The target is a bacterial DUF1844 domain-containing protein, or possibly one domain of it. Its binding site is a largely hydrophobic helical surface, bordered by loops and a cluster of charged side chains.

Target sequence: MEAPEKASQEEPREKKTAASAGLPEISFSAFVISLSTQALMHLGEIANPLSGKVETDIPVAKQLIDIIGVLREKTRGNLDSGEEKLMDDVLFDLRMRYVEAVKKK

Starting minibinder, 81 residues: GILKILAKFRAKQFAGGPSLYAGALLLSIVRAMIKRDKKKAKEYKKAEKMLEKIIEKAKKNPKLVKKDMKKFQKELDKALN

Computed backbone of the complex, before any changes:
Amino acid sequence: MEAPEKASQEEPREKKTAASAGLPEISFSAFVISLSTQALMHLGEIANPLSGKVETDIPVAKQLIDIIGVLREKTRGNLDSGEEKLMDDVLFDLRMRYVEAVKKK
Amino acid sequence: GILKILAKFRAKQFAGGPSLYAGALLLSIVRAMIKRDKKKAKEYKKAEKMLEKIIEKAKKNPKLVKKDMKKFQKELDKALN
Repeated sequence: MEAPEKASQEEPREKKTAASAGLPEISFSAFVISLSTQALMHLGEIANPLSGKVETDIPVAKQLIDIIGVLREKTRGNLDSGEEKLMDDVLFDLRMRYVEAVKKK
Repeated sequence: GILKILAKFRAKQFAGGPSLYAGALLLSIVRAMIKRDKKKAKEYKKAEKMLEKIIEKAKKNPKLVKKDMKKFQKELDKALN
């Protein structure tokens, strides 16, 4: 009963928040997916949704992939199995795509 | 791979809050899957056309696309499997 989810006492409980309204909640997986999406944009794999154009920038993609790698190491031992699988899967795929993109330049 | 992971996540995100940015992003991912997975390109093109219609409908009224999004998600799931 000391659900100390009231770590900050001003924050009220909003169990009926974005999740009950159908909006995605903030999570570690959502954060990683956001970084991965940006990396794919800069790898030239998906178009920038604002411009509608493929805007390749390999150095920025590399930086984003390296950031995800740092997160993988900093979170080791602190992820659930689904989060671990996500991190390993996205890093493997992004690194392979990075190599592929560098070869085409 | 990662495109499938992103497609599933972004479809859920768009269904929960159909913004123009979220729709355009999901469309970009589906289009990338068409290019990348030639064996499933026909199925992904069907999903692309459904999504294009949903995005146009959502511009007018985002509350009207809930049923359409459920159909799209089922079609996308078929292509992903």

The binder's first helix lies along target Ile33, Thr37, Leu40 and Val90. Its second helix meets the target loop running from Glu45 to Leu50. All structures and changes in binding described here are computed predictions, and none has been checked by experiment. Mutations always refer to the binder, and each variant is built from and compared with the working design, the best one so far.

What does Ile2Met/Phe9Lys/Leu25Phe do to the starting design?

Result: Predicted affinity decreases sharply. Originally, binder Ile2 nestles against target Leu40, Val90 and Leu94, Phe9 covers target Ala30 and Ile33, and Leu25 meets target Thr37 and Pro49. The variant cannot be placed reliably, so its contacts are unknown. Charge or altered shape at these mostly nonpolar sites may be responsible.

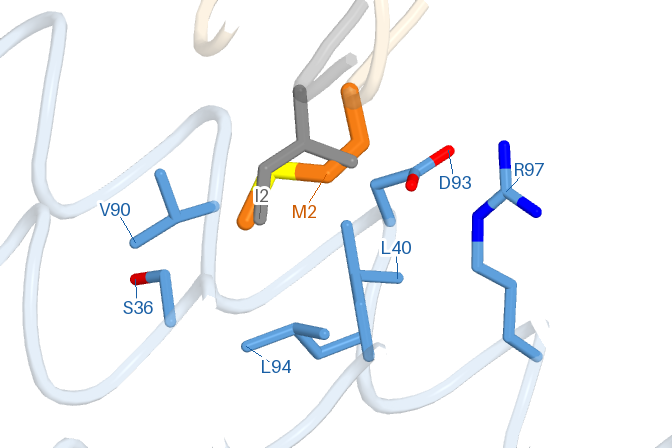
Ile2Met near target Leu40, Val90 and Leu94, with the old side chain gray, the new one orange and target residues blue. Here and below, any dashes link polar atoms that lie close in one sampled model; some don't hold up in repeat predictions, and the text doesn't count them.

How does Leu25Arg/Ala32Gln/Arg36Gln fare on the second helix?

Result: It is predicted to destabilize the complex. Binder Arg25 still touches target Thr37 and Pro49, and both glutamines hydrogen-bond to target Glu45, with Gln36 also reaching target Arg97. These bonds may not repay the loss of Arg36's salt bridges to target Glu45 and Glu100, or the cost of a charge beside proline.

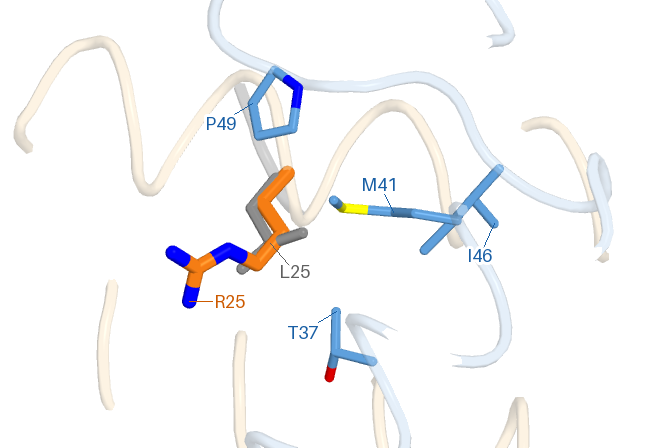
Leu25Arg with target Thr37, Met41, Ile46 and Pro49.

What follows from Leu6Tyr/Tyr21His/Arg36Lys?

Result: There is a large decrease in predicted affinity. Binder Leu6 had rested on target Ile33, Thr37 and Leu40, and Tyr21 on target Pro49 and Leu50. Tyrosine might crowd the first site and histidine cover less of the second, while lysine shortens the reach toward the target glutamates. No dependable structure emerges to test these ideas.

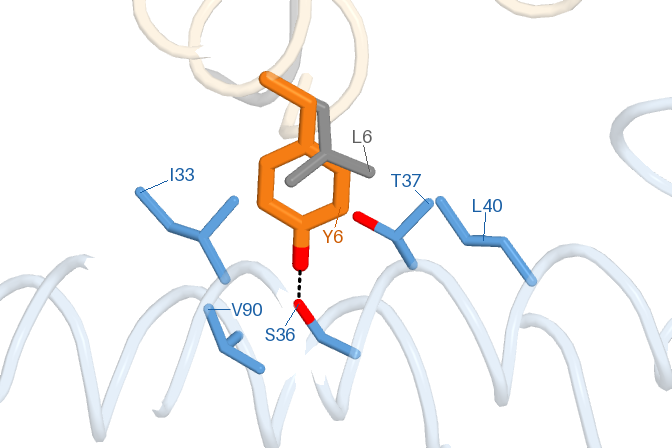
Leu6Tyr beside target Ile33, Thr37 and Leu40.

How does the complex respond to Leu6His/Arg10Leu/Arg36Ala?

Result: Strong destabilization is predicted. The binding geometry is uncertain, but leucine cannot reproduce binder Arg10's hydrogen bond to target Thr37, and alanine cannot form Arg36's salt bridges. Histidine also brings polarity to the hydrophobic site around binder position 6.

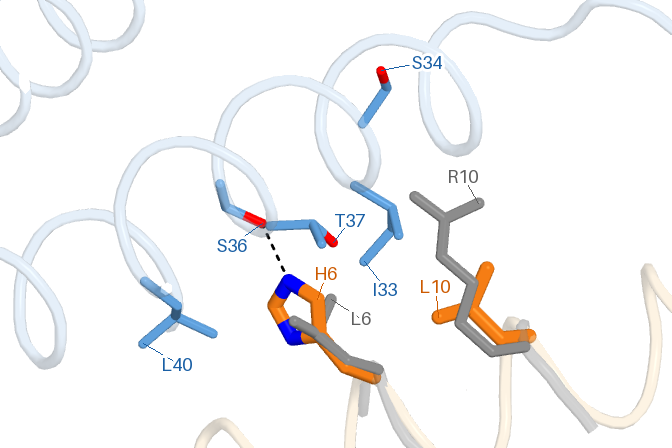
Leu6His/Arg10Leu near target Ile33, Ser34, Thr37 and Leu40.

What is the effect of Leu3Phe/Phe9Ile/Leu25Ser/Ile29Val?

Result: Predicted affinity decreases greatly. All four original residues touch the target, including Leu3 at target Arg97 and Ile29 at target Ile46. Three replacements are smaller and could thin the hydrophobic interface, although the modelled complex is too uncertain to show this.

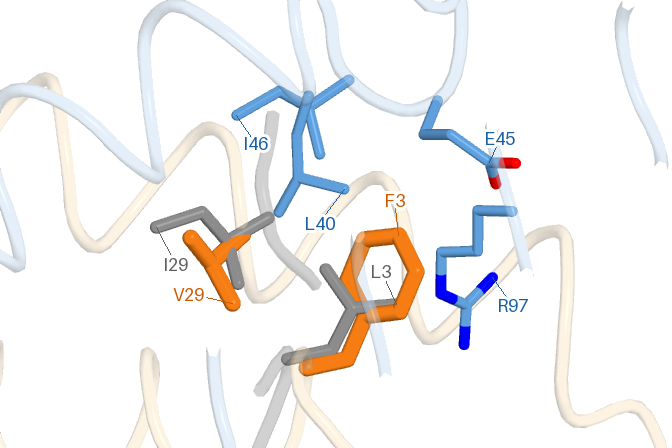
Leu3Phe/Ile29Val with target Leu40, Glu45, Ile46 and Arg97.

What happens when Ile29Asp/Ala32Lys/Arg36Glu redistributes charge?

Result: The variant is predicted to destabilize the complex. Binder Lys32 pairs with target Glu45, and Glu36 with target Arg97, but each also lies near a like charge. Binder Asp29 keeps little of isoleucine's contact with target Ile46, and binder Leu6 and Ser28 lose packing. The new salt bridges apparently cannot compensate.

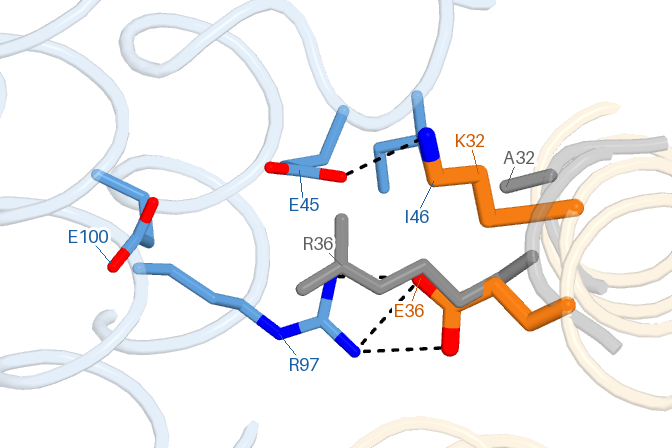
Arg36Glu/Ala32Lys with target Glu45, Ile46, Arg97 and Glu100.

How does Phe9His/Arg10Tyr/Ser28Asn compare with the working design?

Result: Predicted affinity increases sharply, and this variant replaces the start as the working design. Binder Tyr10 hydrogen-bonds to target Thr37, as arginine did, and adds packing against target Ile33 and Thr37. Its ring and hydroxyl plausibly suit this partly hydrophobic, partly polar patch.

Binder His9 retains contact with target Ala30 and Ile33, and Asn28 preserves the hydrogen bond to the backbone of target Ala47. Elsewhere, binder Ile5 gains target Ile33, while binder Leu6 and Ala32 ease away from target Leu40 and Ile46, respectively. The gain belongs to the three mutations together.

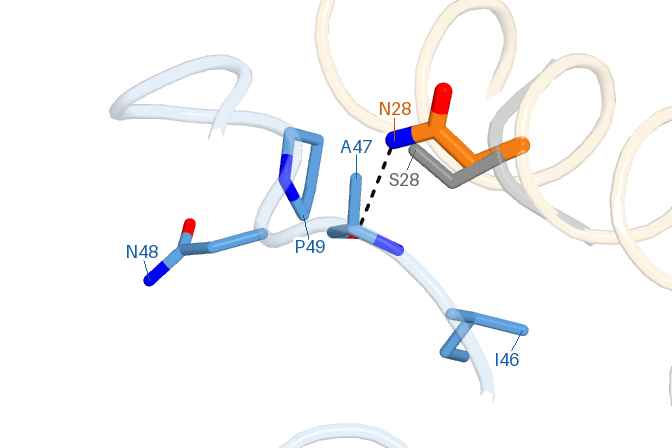
Ser28Asn beside target Ile46, Ala47, Asn48 and Pro49.

What does Leu6Val/Gly16Ala/Gly17Ser change?

Result: It is predicted to stabilize the complex and is carried forward. Binder Val6 keeps target Ile33 and exchanges target Thr37 for Leu40, while binder Ile2 loses target Leu94. Ala16 makes no lasting contact, and Ser17, in the binder's loop, only grazes target Gly22, as glycine did. Valine may fit better, or replacing two glycines may reduce backbone flexibility.

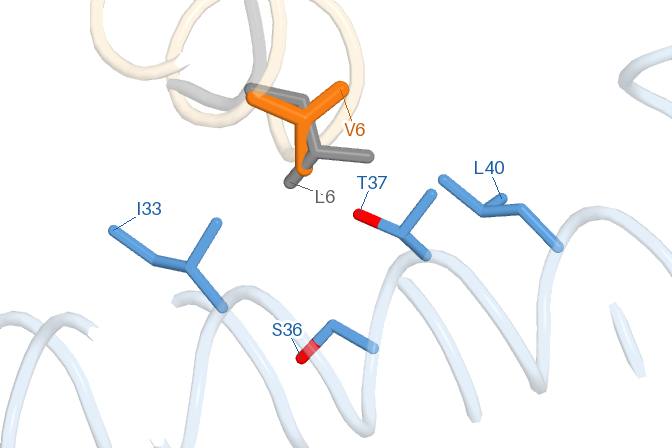
Leu6Val with target Ile33, Ser36, Thr37 and Leu40.

Where does Ile2Leu/Leu3His/Tyr10Arg/Tyr21Glu lead?

Result: Predicted affinity decreases substantially. Restoring binder Arg10 keeps the hydrogen bond to target Thr37 but removes the ring's packing, and Glu21 scarcely reaches target Pro49 and Leu50. Binder Val6 also shifts off target Ile33 and Leu40. These losses seem to dominate, even though binder Leu2 stays in its pocket and His3 hydrogen-bonds to target Arg97.

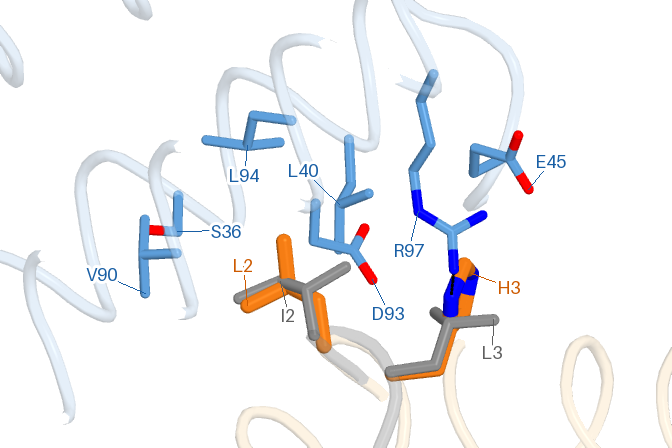
Ile2Leu/Leu3His near target Leu40, Val90, Asp93 and Arg97.

How does Leu3Ile/Tyr10Ser/Ala32Ile perform?

Result: It is predicted to destabilize the complex greatly. Binder Ile32 gains packing with target Ile46, but Ile3 loses it. Ser10 holds none of tyrosine's contacts with target Ile33 and Thr37, suggesting that a hydroxyl on so short a side chain is no substitute.

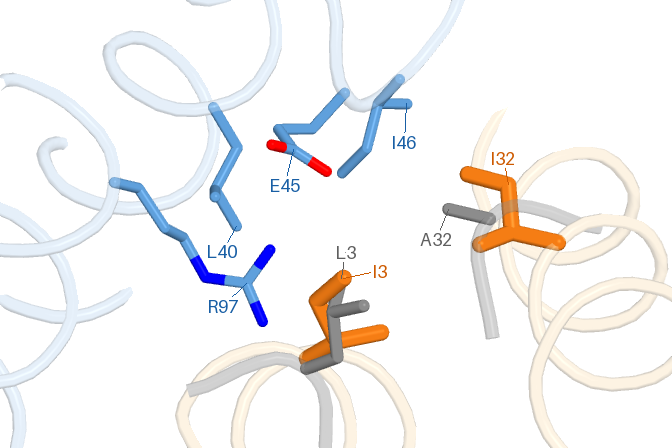
Leu3Ile/Ala32Ile beside target Leu40, Glu45, Ile46 and Arg97.

What comes of Ile2Tyr/Gln13Met/Ala24Leu/Arg36Lys?

Result: A steep decrease in affinity is predicted. In the working design, binder Gln13 lies against target Pro24, Ala24 against target Pro49, and Arg36 pairs with target Glu45. Extra bulk at binder positions 2 and 24 might obstruct a close fit, but without a trustworthy placement this remains conjecture.

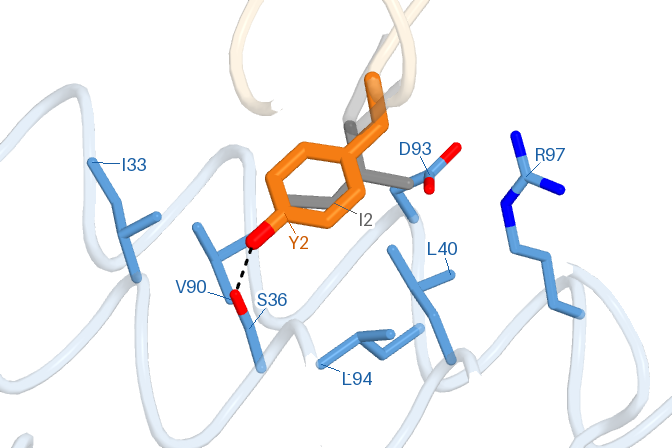
Ile2Tyr among target Ser36, Leu40, Val90 and Asp93.

What about Phe14Tyr/Leu20Pro/Ala22Gly/Ala47Leu, spread over three binder helices?

Result: Predicted affinity increases, and all four mutations join the working design. None of these positions touches the target consistently before or after, so the contacts do not explain the gain. An effect on the binder's own shape or internal packing is possible.

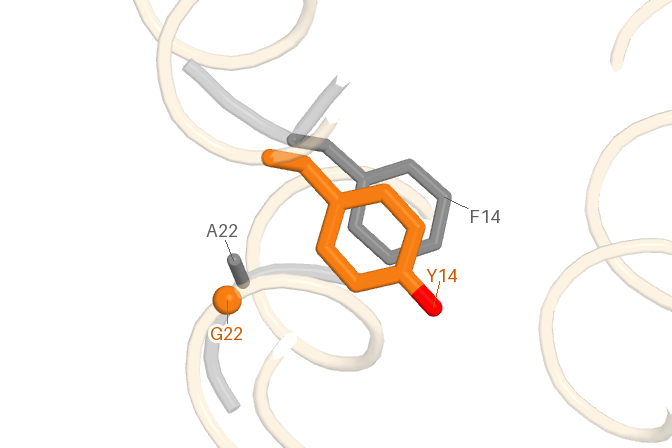
Phe14Tyr/Ala22Gly, with no target residue near enough to draw.

How does Gln13Met/Tyr21Leu/Leu25Ile affect binding?

Result: The combination is predicted to destabilize the complex strongly. Binder Met13 loses target Pro24, while Leu21 and Ile25 keep target Pro49 but give up target Leu50 and Thr37, respectively. Binder Tyr10 also loses its hydrogen bond and its contact with target Ile33. All three replacements are hydrophobic, so shape and reach appear to matter too.

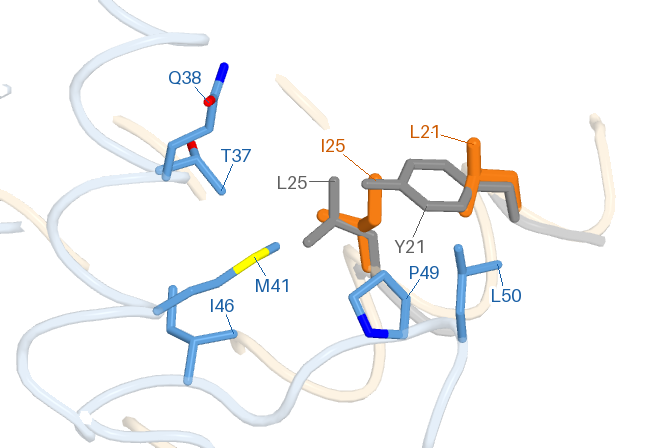
Leu25Ile/Tyr21Leu with target Thr37, Met41, Pro49 and Leu50.

What happens with Ile2Tyr/Val6Ser/Gln13Tyr/Ser17Lys?

Result: Predicted affinity decreases markedly. Binder Tyr2 lacks the backbone hydrogen bond that Ile2 makes to target Asp93, and Ser6 trades hydrophobic packing for a hydrogen bond to target Thr37. Tyr13 leaves target Pro24, and Lys17 loses the bond that Ser17 now makes to the backbone of target Gly22. A new salt bridge from binder Arg36 to target Asp93 seems insufficient when both ends of the first helix loosen.

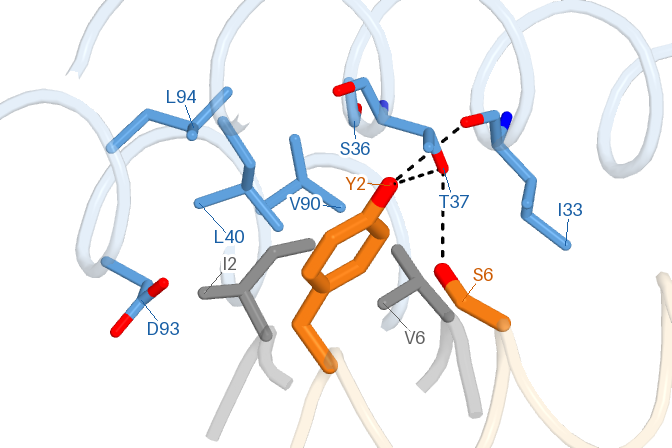
Ile2Tyr/Val6Ser near target Ile33, Thr37, Leu40 and Asp93.

How does the site respond to Ile2Phe/Leu3Trp/Ser17Leu?

Result: Considerable destabilization of the complex is predicted. Binder Phe2 remains in the pocket but loses the backbone hydrogen bond to target Asp93, and Trp3 exchanges target Arg97 for Leu40. Leu17 touches target Leu23 instead of bonding to target Gly22. Binder Val6 loses its packing, perhaps because the larger rings displace the helix.

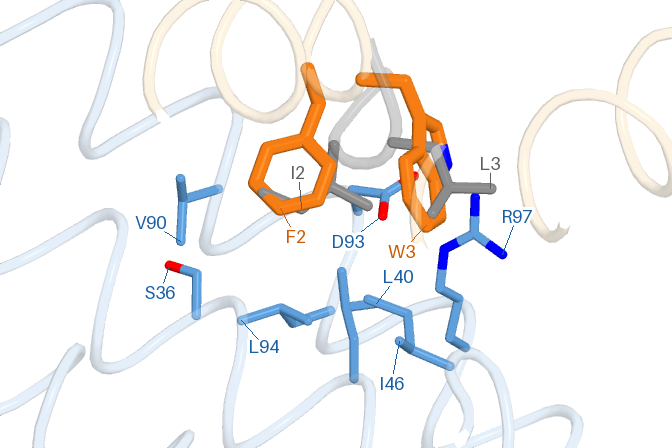
Ile2Phe/Leu3Trp with target Leu40, Ile46, Asp93 and Arg97.

What does Tyr10His/Leu25Asp/Arg36Ala bring?

Result: Predicted affinity decreases by a wide margin. Binder His10 preserves much of tyrosine's role, touching target Ile33 and bonding to target Thr37. However, Asp25 only brushes target Thr37 and Pro49, Ala36 forfeits the salt bridge to target Glu45, and binder Leu3 and Ile5 lose packing. A short, charged side chain probably suits the site of binder Leu25 poorly.

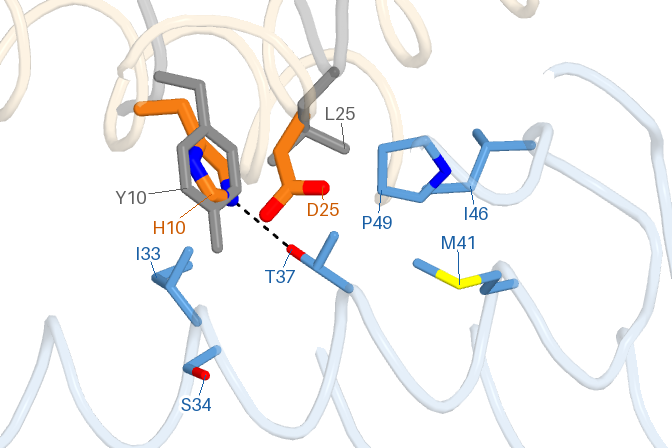
Tyr10His/Leu25Asp beside target Ile33, Thr37, Met41 and Pro49.

How does Tyr21Phe/Ala32Thr/Arg36Lys fare?

Result: It is predicted to destabilize the complex. Binder Phe21 still covers target Pro49 and Leu50, Thr32 adds a hydrogen bond to the backbone of target Glu45, and Lys36 keeps the salt bridge. Lysine lacks arginine's packing against target Arg97, and binder Leu3 loses target Ile46, but these modest differences leave the cause unclear.

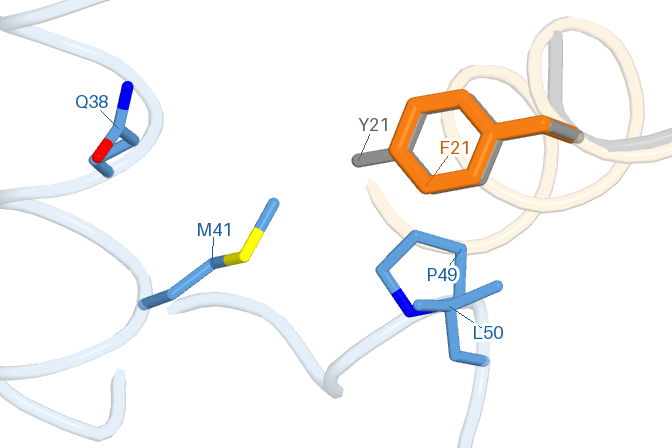
Tyr21Phe with target Gln38, Met41, Pro49 and Leu50.

The best design overall combines Phe9His/Arg10Tyr/Ser28Asn, Leu6Val/Gly16Ala/Gly17Ser and Phe14Tyr/Leu20Pro/Ala22Gly/Ala47Leu. Its predicted affinity is far above that of the start, and its interface is modelled with confidence.

Final sequence: GILKIVAKHYAKQYAASPSPYGGALLLNIVRAMIKRDKKKAKEYKKLEKMLEKIIEKAKKNPKLVKKDMKKFQKELDKALN

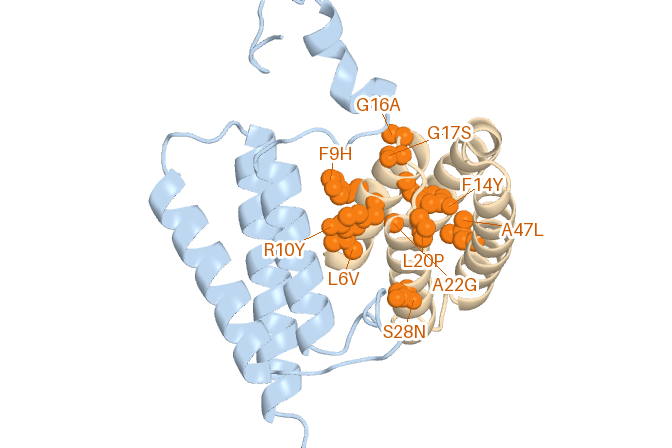
The whole final complex, with the target pale blue, the binder pale orange and side chains that differ from the start as orange spheres.

On the binder's first helix, the predictions favor aliphatic side chains at Ile2, Leu3, Ile5 and Val6, covering the surface around target Ile33, Leu40 and Val90. They also favor rings at binder positions 9 and 10, with Tyr10 both packing and hydrogen-bonding at target Thr37. Binder Gln13 and the small, polar Ser17 hold target Pro24 and Gly22.

On the second helix, the favored arrangement has an aromatic Tyr21, a small Ala24 and a hydrophobic Leu25 around target Pro49. Binder Asn28 bonds to the backbone of target Ala47, Ile29 meets target Ile46, and Arg36 pairs with target Glu45.

The predictions argue against large rings at binder positions 2 and 3, charges at 21, 25 and 29, replacing Arg36, and giving up packing for extra polar bonds. Because every variant changes several residues, these preferences are inferred from combinations and are not established for any mutation alone.